Client: A phenylalanine is the only loop residue in an otherwise helical site on this Cu(I)-responsive transcriptional regulator from Alphaproteobacteria.

The target sequence is MNIGAAAQASGLPQKTIRSYEEIGLLTADRAANGYRDYTTEDVHRLRFLQRSRSLGFSVAECRQLLSLYTDRDRAGADVKAVASEKLAEVDRKITELTELRIN

The starting minibinder is MNEELKKAIKEFIKEGPGNDDTTIELVKELKRLVNRLEELREIAKEEGDEEIIAELKMYEKILKLIFALLLILFDDEKEKEEEEEEEEEN

Structure prediction before any mutation:
Amino acid sequence: MNIGAAAQASGLPQKTIRSYEEIGLLTADRAANGYRDYTTEDVHRLRFLQRSRSLGFSVAECRQLLSLYTDRDRAGADVKAVASEKLAEVDRKITELTELRIN
Amino acid sequence: MNEELKKAIKEFIKEGPGNDDTTIELVKELKRLVNRLEELREIAKEEGDEEIIAELKMYEKILKLIFALLLILFDDEKEKEEEEEEEEEN
């Protein structure tokens, strides 16, 4: 789809989509006529970025979140599993720090 | 700082997304970890342990990122449900 359709589908202004390409958050293919061609996956990434920015995350933080989001491209349950594993990792670290200070 | 994260978690749990028990469980676990981390932060501040304070800030950022990911997942599931309803009408 063209940039106008991608903007409507993602809720982002066209200037913002172009800005994200310039900084490497998105790479769109080119159609035979030279225009950018956005896939359904590209629109999913743009919607993810729109939601992340609306929550107040910086571009650097959005890049980190997008990396985690992309790793889930098979199923939503995989994203919950990654979140659970990271929570367990943080839990172990906090427990270690707690034991050192109490005992 | 952490007060905004704690407030957002409390409101999310209070309103109850009702449609996904595993998401609520993850957010409750996240809330527990935020509370424990804050207790350690107060102890580290009283002792002036700047290395531990920096380490706790890193974990706070990680927990904030996980919560944002869970919020986005929840919103994404709601949007898919609305799209399915529109397709059934068409």

Consultant: That is the target's Phe57. All structures and outcomes here are model predictions, so experiments might show something different.

Client: The first trial puts glutamine in place of the binder's Tyr59, which rests on target Lys93.

Consultant: The ranking is essentially unchanged, so the start remains our reference, the best design so far. Glutamine also reaches Lys93, suggesting that contact needs no ring.

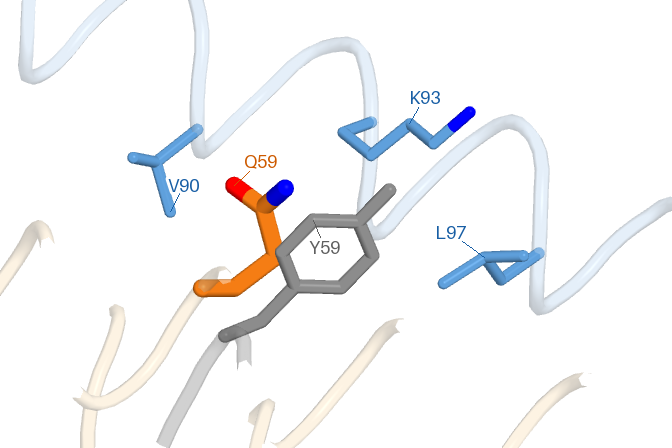
Glutamine replacing Tyr59 near target Lys93, with the old side chain gray, the new orange and the target blue. Only one of the repeated predictions is pictured each time, with dashes for its possible hydrogen bonds; the text follows the consensus of the predictions, so the two can differ.

Client: What about arginine in place of Lys14, in helix 1, with no steady target contact?

Consultant: It ranks about level and is not kept. Arginine makes no lasting contact either.

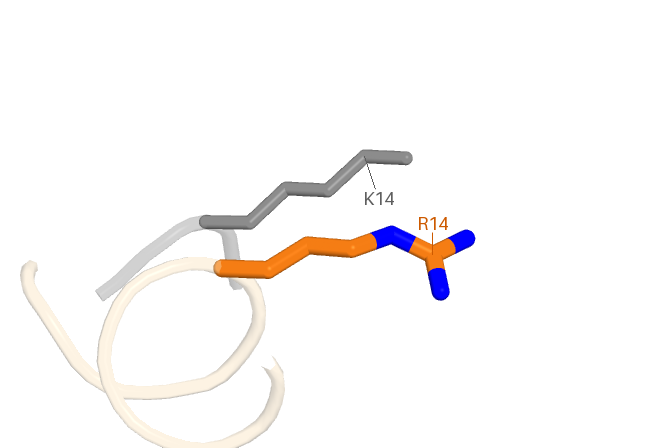
Arginine replacing Lys14, with no target residue nearby.

Client: Now leucine in place of Phe12, glycine in place of Asp76 and arginine in place of Lys80. Only Asp76 has a steady partner, target Arg51.

Consultant: A large predicted gain makes this the reference. Arg80 hydrogen-bonds to the backbone of target Asp73, Gly76 grazes that region, and Leu12 has no steady contact. The binder's Leu5, Lys64 and Phe67 newly engage target Leu55. The binder may sit better, but no single swap can be credited.

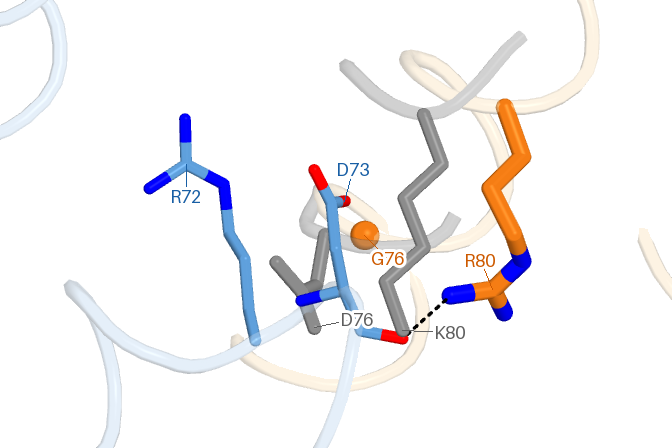
Glycine replacing Asp76 and arginine replacing Lys80 near target Arg72 and Asp73, with the old binder overlaid on the new pose.

Client: Glutamine in place of Lys64? This helix 3 lysine lies against target Leu55 and Phe57 and hydrogen-bonds to Leu55's backbone.

Consultant: That ranks worse. Glutamine retains only Phe57, probably lacking the reach to engage Leu55 too.

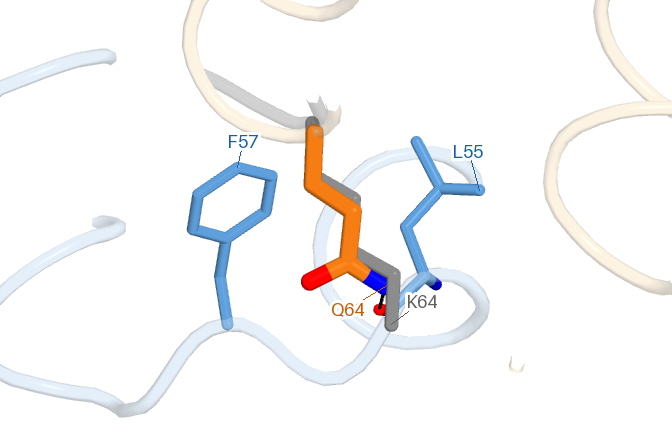
Glutamine replacing Lys64 near target Leu55 and Phe57.

Client: Take valine in place of Lys64, tryptophan in place of Ile66 and valine in place of Ile72. Ile66 contacts target Lys86 and Leu87; Ile72 contacts target Phe48, Leu68, Tyr69 and Arg72.

Consultant: The design falls far behind in the prediction. No reliable pose emerges, so contacts cannot explain the loss or single out a swap.

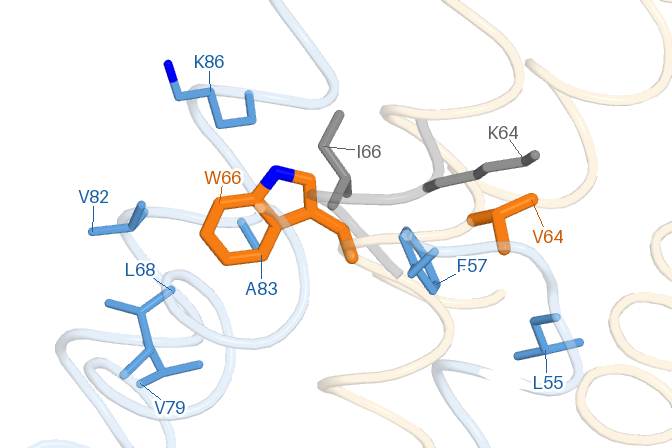
Tryptophan replacing Ile66 and valine replacing Lys64, with target Leu55, Phe57 and Lys86.

Client: And glycine in place of Ile66, at target Lys86 and Leu87?

Consultant: The predicted effect is negative. Glycine only brushes target Ala83. Removing the side chain likely costs hydrophobic packing and may loosen helix 3.

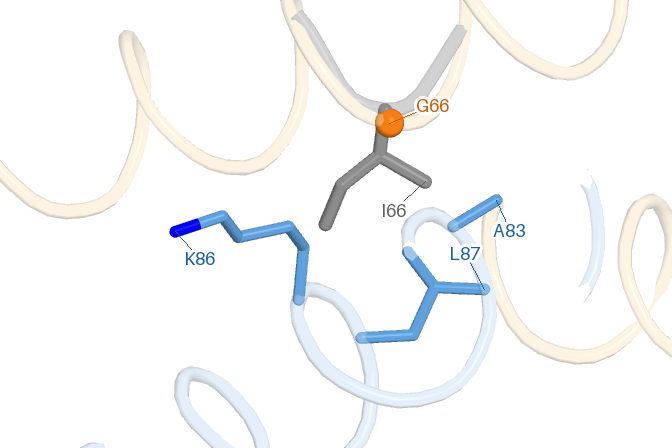
Glycine replacing Ile66 near target Ala83, Lys86 and Leu87.

Client: Valine in place of the binder's Leu65, which leans on target Phe57?

Consultant: This is predicted to impair binding. Valine still meets the ring, so the contacts say little; it may cover less of it or suit the helix less well.

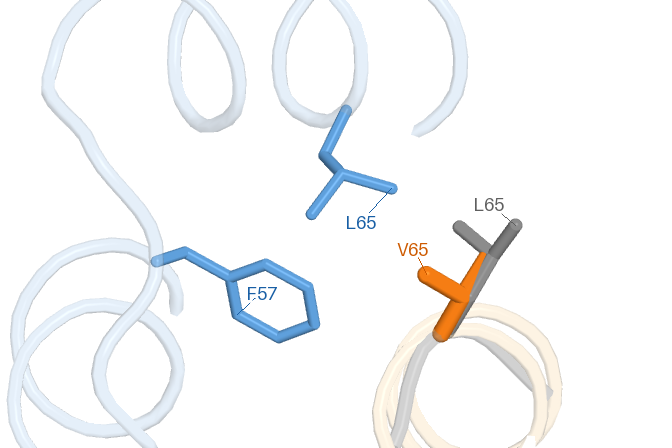
Valine replacing binder Leu65 near target Phe57.

Client: Suppose we put arginine in place of Glu77, which just skims target Lys80.

Consultant: It comes out behind in the prediction. Arginine finds no steady partner, and the binder's Asp75 loses its hydrogen bond to target Tyr69. A positive charge near the target lysine may be unwelcome.

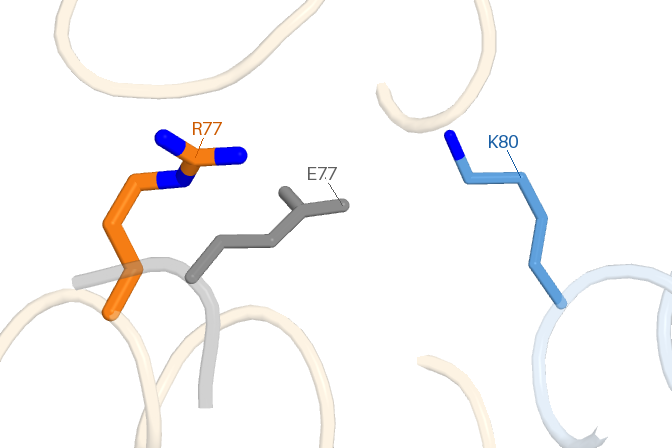
Arginine replacing Glu77 near target Lys80.

Client: How about arginine in place of Glu79? The glutamate pairs with target Arg72 but sits near the target's acidic Glu41 and Asp73.

Consultant: A predicted loss. Arginine forms a salt bridge with Glu41 but lies against the like-charged Arg72. In this mixed patch, reversing the charge seems to exchange one repulsion for another.

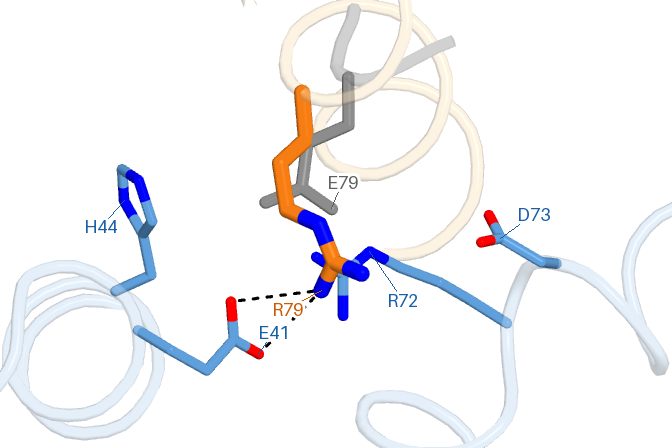
Arginine replacing Glu79 among target Glu41, Arg72 and Asp73.

Client: Next come alanine in place of Leu37, glutamine in place of Leu65 and glutamate in place of Arg80. The originals touch target Ile94, Phe57 and the Asp73 backbone, respectively.

Consultant: Together they rank worse. Ala37 and Gln65 hardly reach their partners, and Glu80 loses the hydrogen bond. Any of these weakened contacts could contribute.

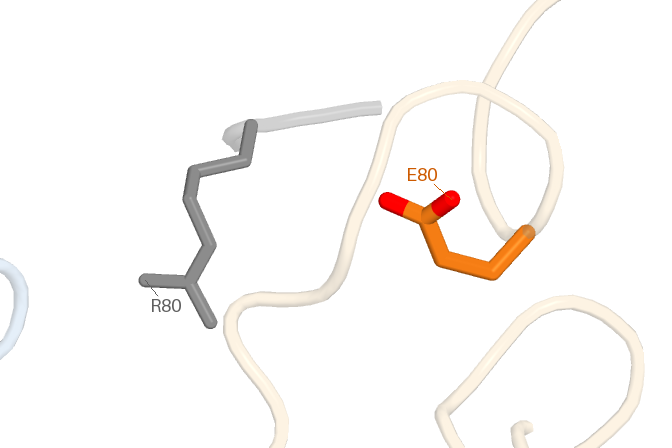
Glutamate replacing Arg80, with the old binder overlaid on the new pose and no target residue nearby.

Client: What does valine in place of Ile72 do alone, amid target Phe48, Leu68, Tyr69 and Arg72?

Consultant: The predicted loss is large. Valine keeps the first three but misses Arg72, and the binder's Asp75 loses its bond to Tyr69. One carbon fewer apparently underfills this pocket, which could also account for much of the earlier loss involving this swap.

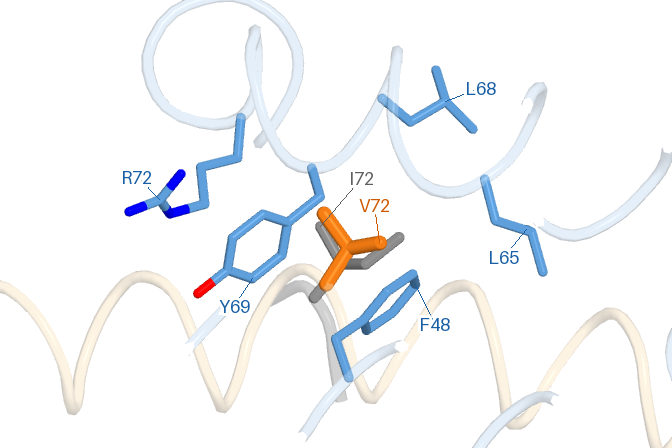
Valine replacing Ile72 among target Phe48, Leu68, Tyr69 and Arg72.

Client: Consider alanine in place of Leu5, arginine in place of Leu33 and lysine in place of Arg36. On the target, Leu5 touches Leu55, Leu33 touches Leu87 and Asp91, and Arg36 engages Asp91, Ile94 and Thr95.

Consultant: The set is predicted to impair binding. Ala5 scarcely reaches Leu55, Arg33 pairs with Asp91 but leaves Leu87, and Lys36 keeps only Ile94. The new salt bridge seemingly cannot repay the combined losses.

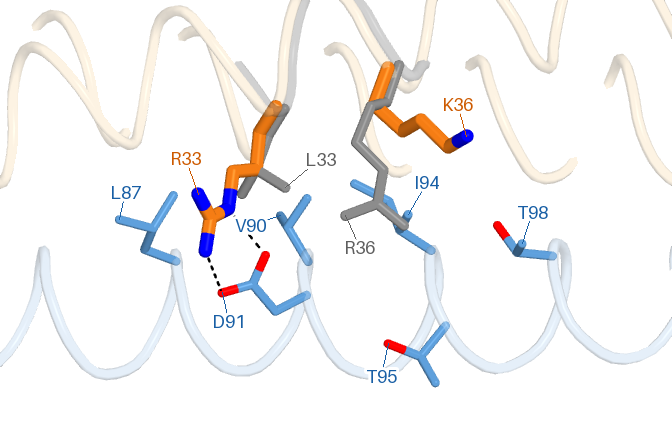
Arginine replacing Leu33 and lysine replacing Arg36 near target Leu87, Asp91 and Ile94.

Client: Now aspartate in place of Glu29, glutamine in place of Tyr59 and tyrosine in place of Leu71. On the target, Glu29 grazes Leu87, Tyr59 now touches Lys93 and Leu97, and Leu71 touches Phe48 and Arg51.

Consultant: This combination ranks worse. Asp29 still grazes Leu87, Gln59 keeps only Lys93, and Tyr71 only Phe48. The binder's Ala68 also leaves target Phe57. Poorer packing is plausible, though the swaps cannot be separated.

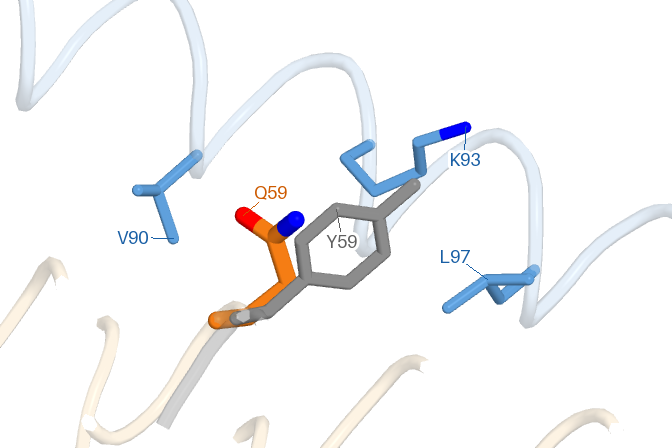
Glutamine replacing Tyr59 near target Val90, Lys93 and Leu97.

Client: Tyrosine in place of Glu47, the helix 2 partner of target Arg101?

Consultant: The prediction hardly moves, and the reference stays. Tyrosine has no steady contact, so that peripheral salt bridge appears dispensable.

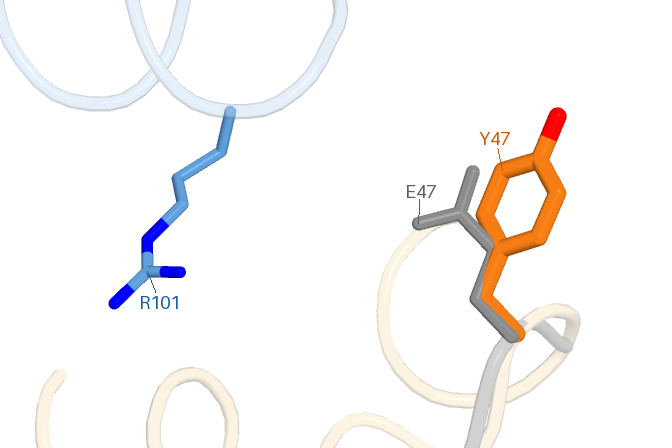
Tyrosine replacing Glu47 near target Arg101.

Client: Phenylalanine in place of the binder's Leu69, which sits against target Val79 and Ala83?

Consultant: It ranks far worse. The ring keeps Val79 but trades Ala83 for target Leu68. The space probably fits leucine better than a larger, rigid ring.

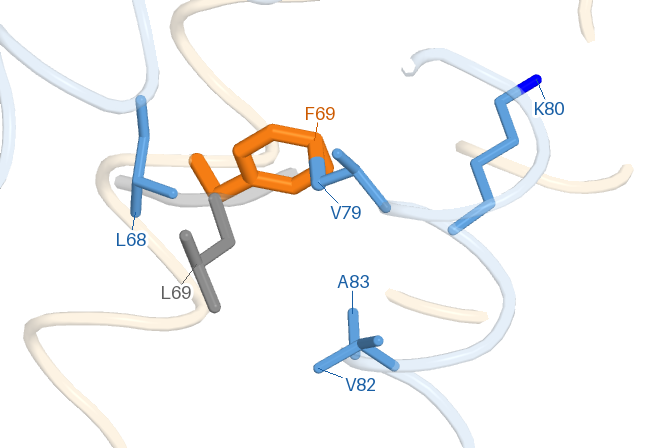
Phenylalanine replacing Leu69 near target Leu68, Val79 and Ala83.

Client: And valine in place of Leu56, which only just reaches target Leu97?

Consultant: The effect is negative in the prediction. Valine loses that touch, and the binder's Tyr59 and Ile62 lose contact with target Leu97 and Val90, respectively. Leucine may help by supporting its neighbors.

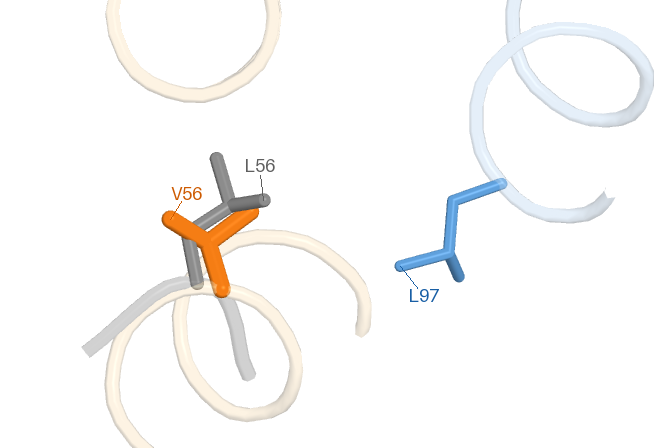
Valine replacing Leu56 near target Leu97.

Client: What about leucine in place of Ala68, which touches the target's Phe57 and Leu65?

Consultant: That is predicted to improve binding and becomes the reference. Leucine gives up Leu65 but contacts target Phe48, Ser52, Leu55 and Phe57, likely filling a mostly hydrophobic hollow that alanine leaves open.

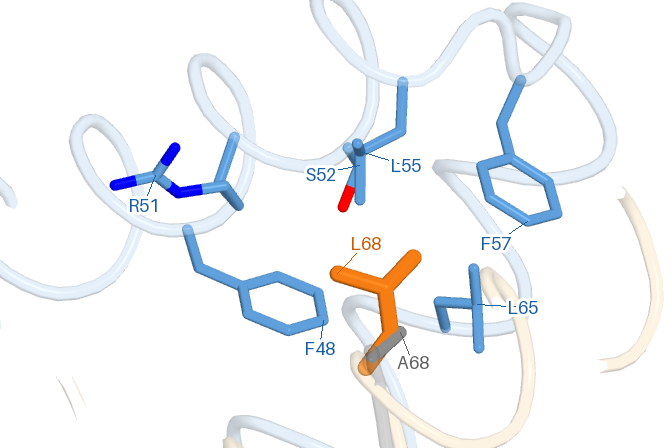
Leucine replacing Ala68 among target Phe48, Ser52, Leu55 and Phe57.

Client: Arginine in place of Lys61, which lies on target Phe57 and pairs with target Glu61?

Consultant: They rank about equally, so lysine stays. Arginine preserves both contacts, suggesting either long, positive side chain serves.

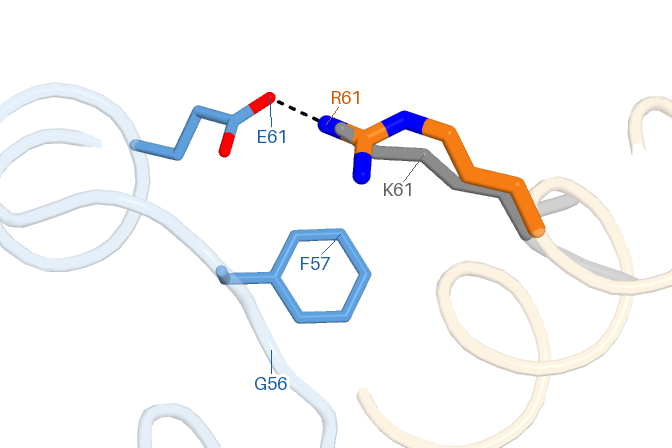
Arginine replacing Lys61 near target Phe57 and Glu61.

Client: And glutamine in place of Tyr59 on this reference, where tyrosine touches only target Lys93?

Consultant: It comes out ahead in the prediction and is kept. Glutamine holds Lys93, while the binder's Leu56 settles on target Leu97 and its Leu65 on target Lys86. The same swap is neutral in the starting design, so the benefit probably depends on the surrounding packing.

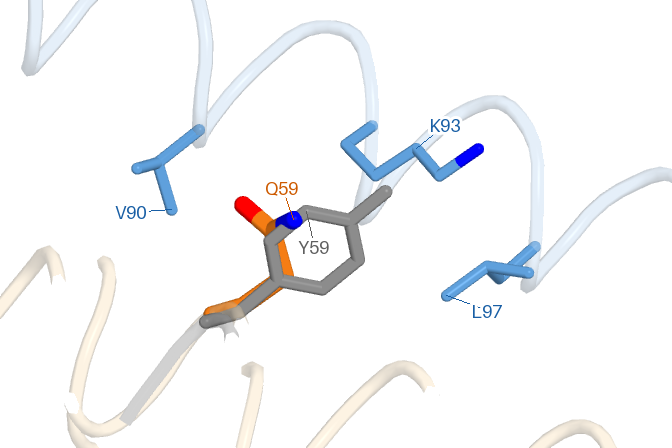
Glutamine replacing Tyr59 beside target Val90, Lys93 and Leu97.

Client: Which design is best overall?

Consultant: That last one, carrying Leu12, Gln59, Leu68, Gly76 and Arg80. It ranks far better than the start, with a confidently predicted interface.

Its sequence is MNEELKKAIKELIKEGPGNDDTTIELVKELKRLVNRLEELREIAKEEGDEEIIAELKMQEKILKLIFLLLLILFDGEKEREEEEEEEEEN

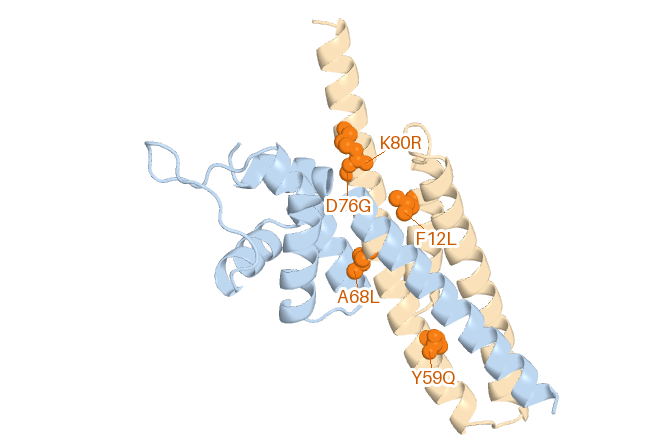
The final complex, with the target pale blue, the binder pale orange and changed side chains as orange spheres.

Client: So what does this target want from a binder?

Consultant: The predictions favor closely fitted aliphatic side chains along binder helix 3: isoleucine at 72 by target Phe48 and Tyr69, leucine at 68 and 65 by target Phe57, leucine at 69 against target Ala83, and isoleucine at 66 on target Leu87. Leucine also suits position 56, near target Leu97.

Around that core, they favor lysine at 64, lysine or arginine at 61, and glutamate over arginine at 77 and 79. Glutamine at 59 helps only in context, and Gly76 and Arg80 are supported as part of a group. On helix 2, binder Leu33, Arg36 and Leu37 cover target Leu87, Asp91 and Ile94, though none is tested alone.

The predictions argue against shrinking the core side chains, especially at 72, against phenylalanine at 69, and against assuming that a new salt bridge makes up for the contacts it displaces.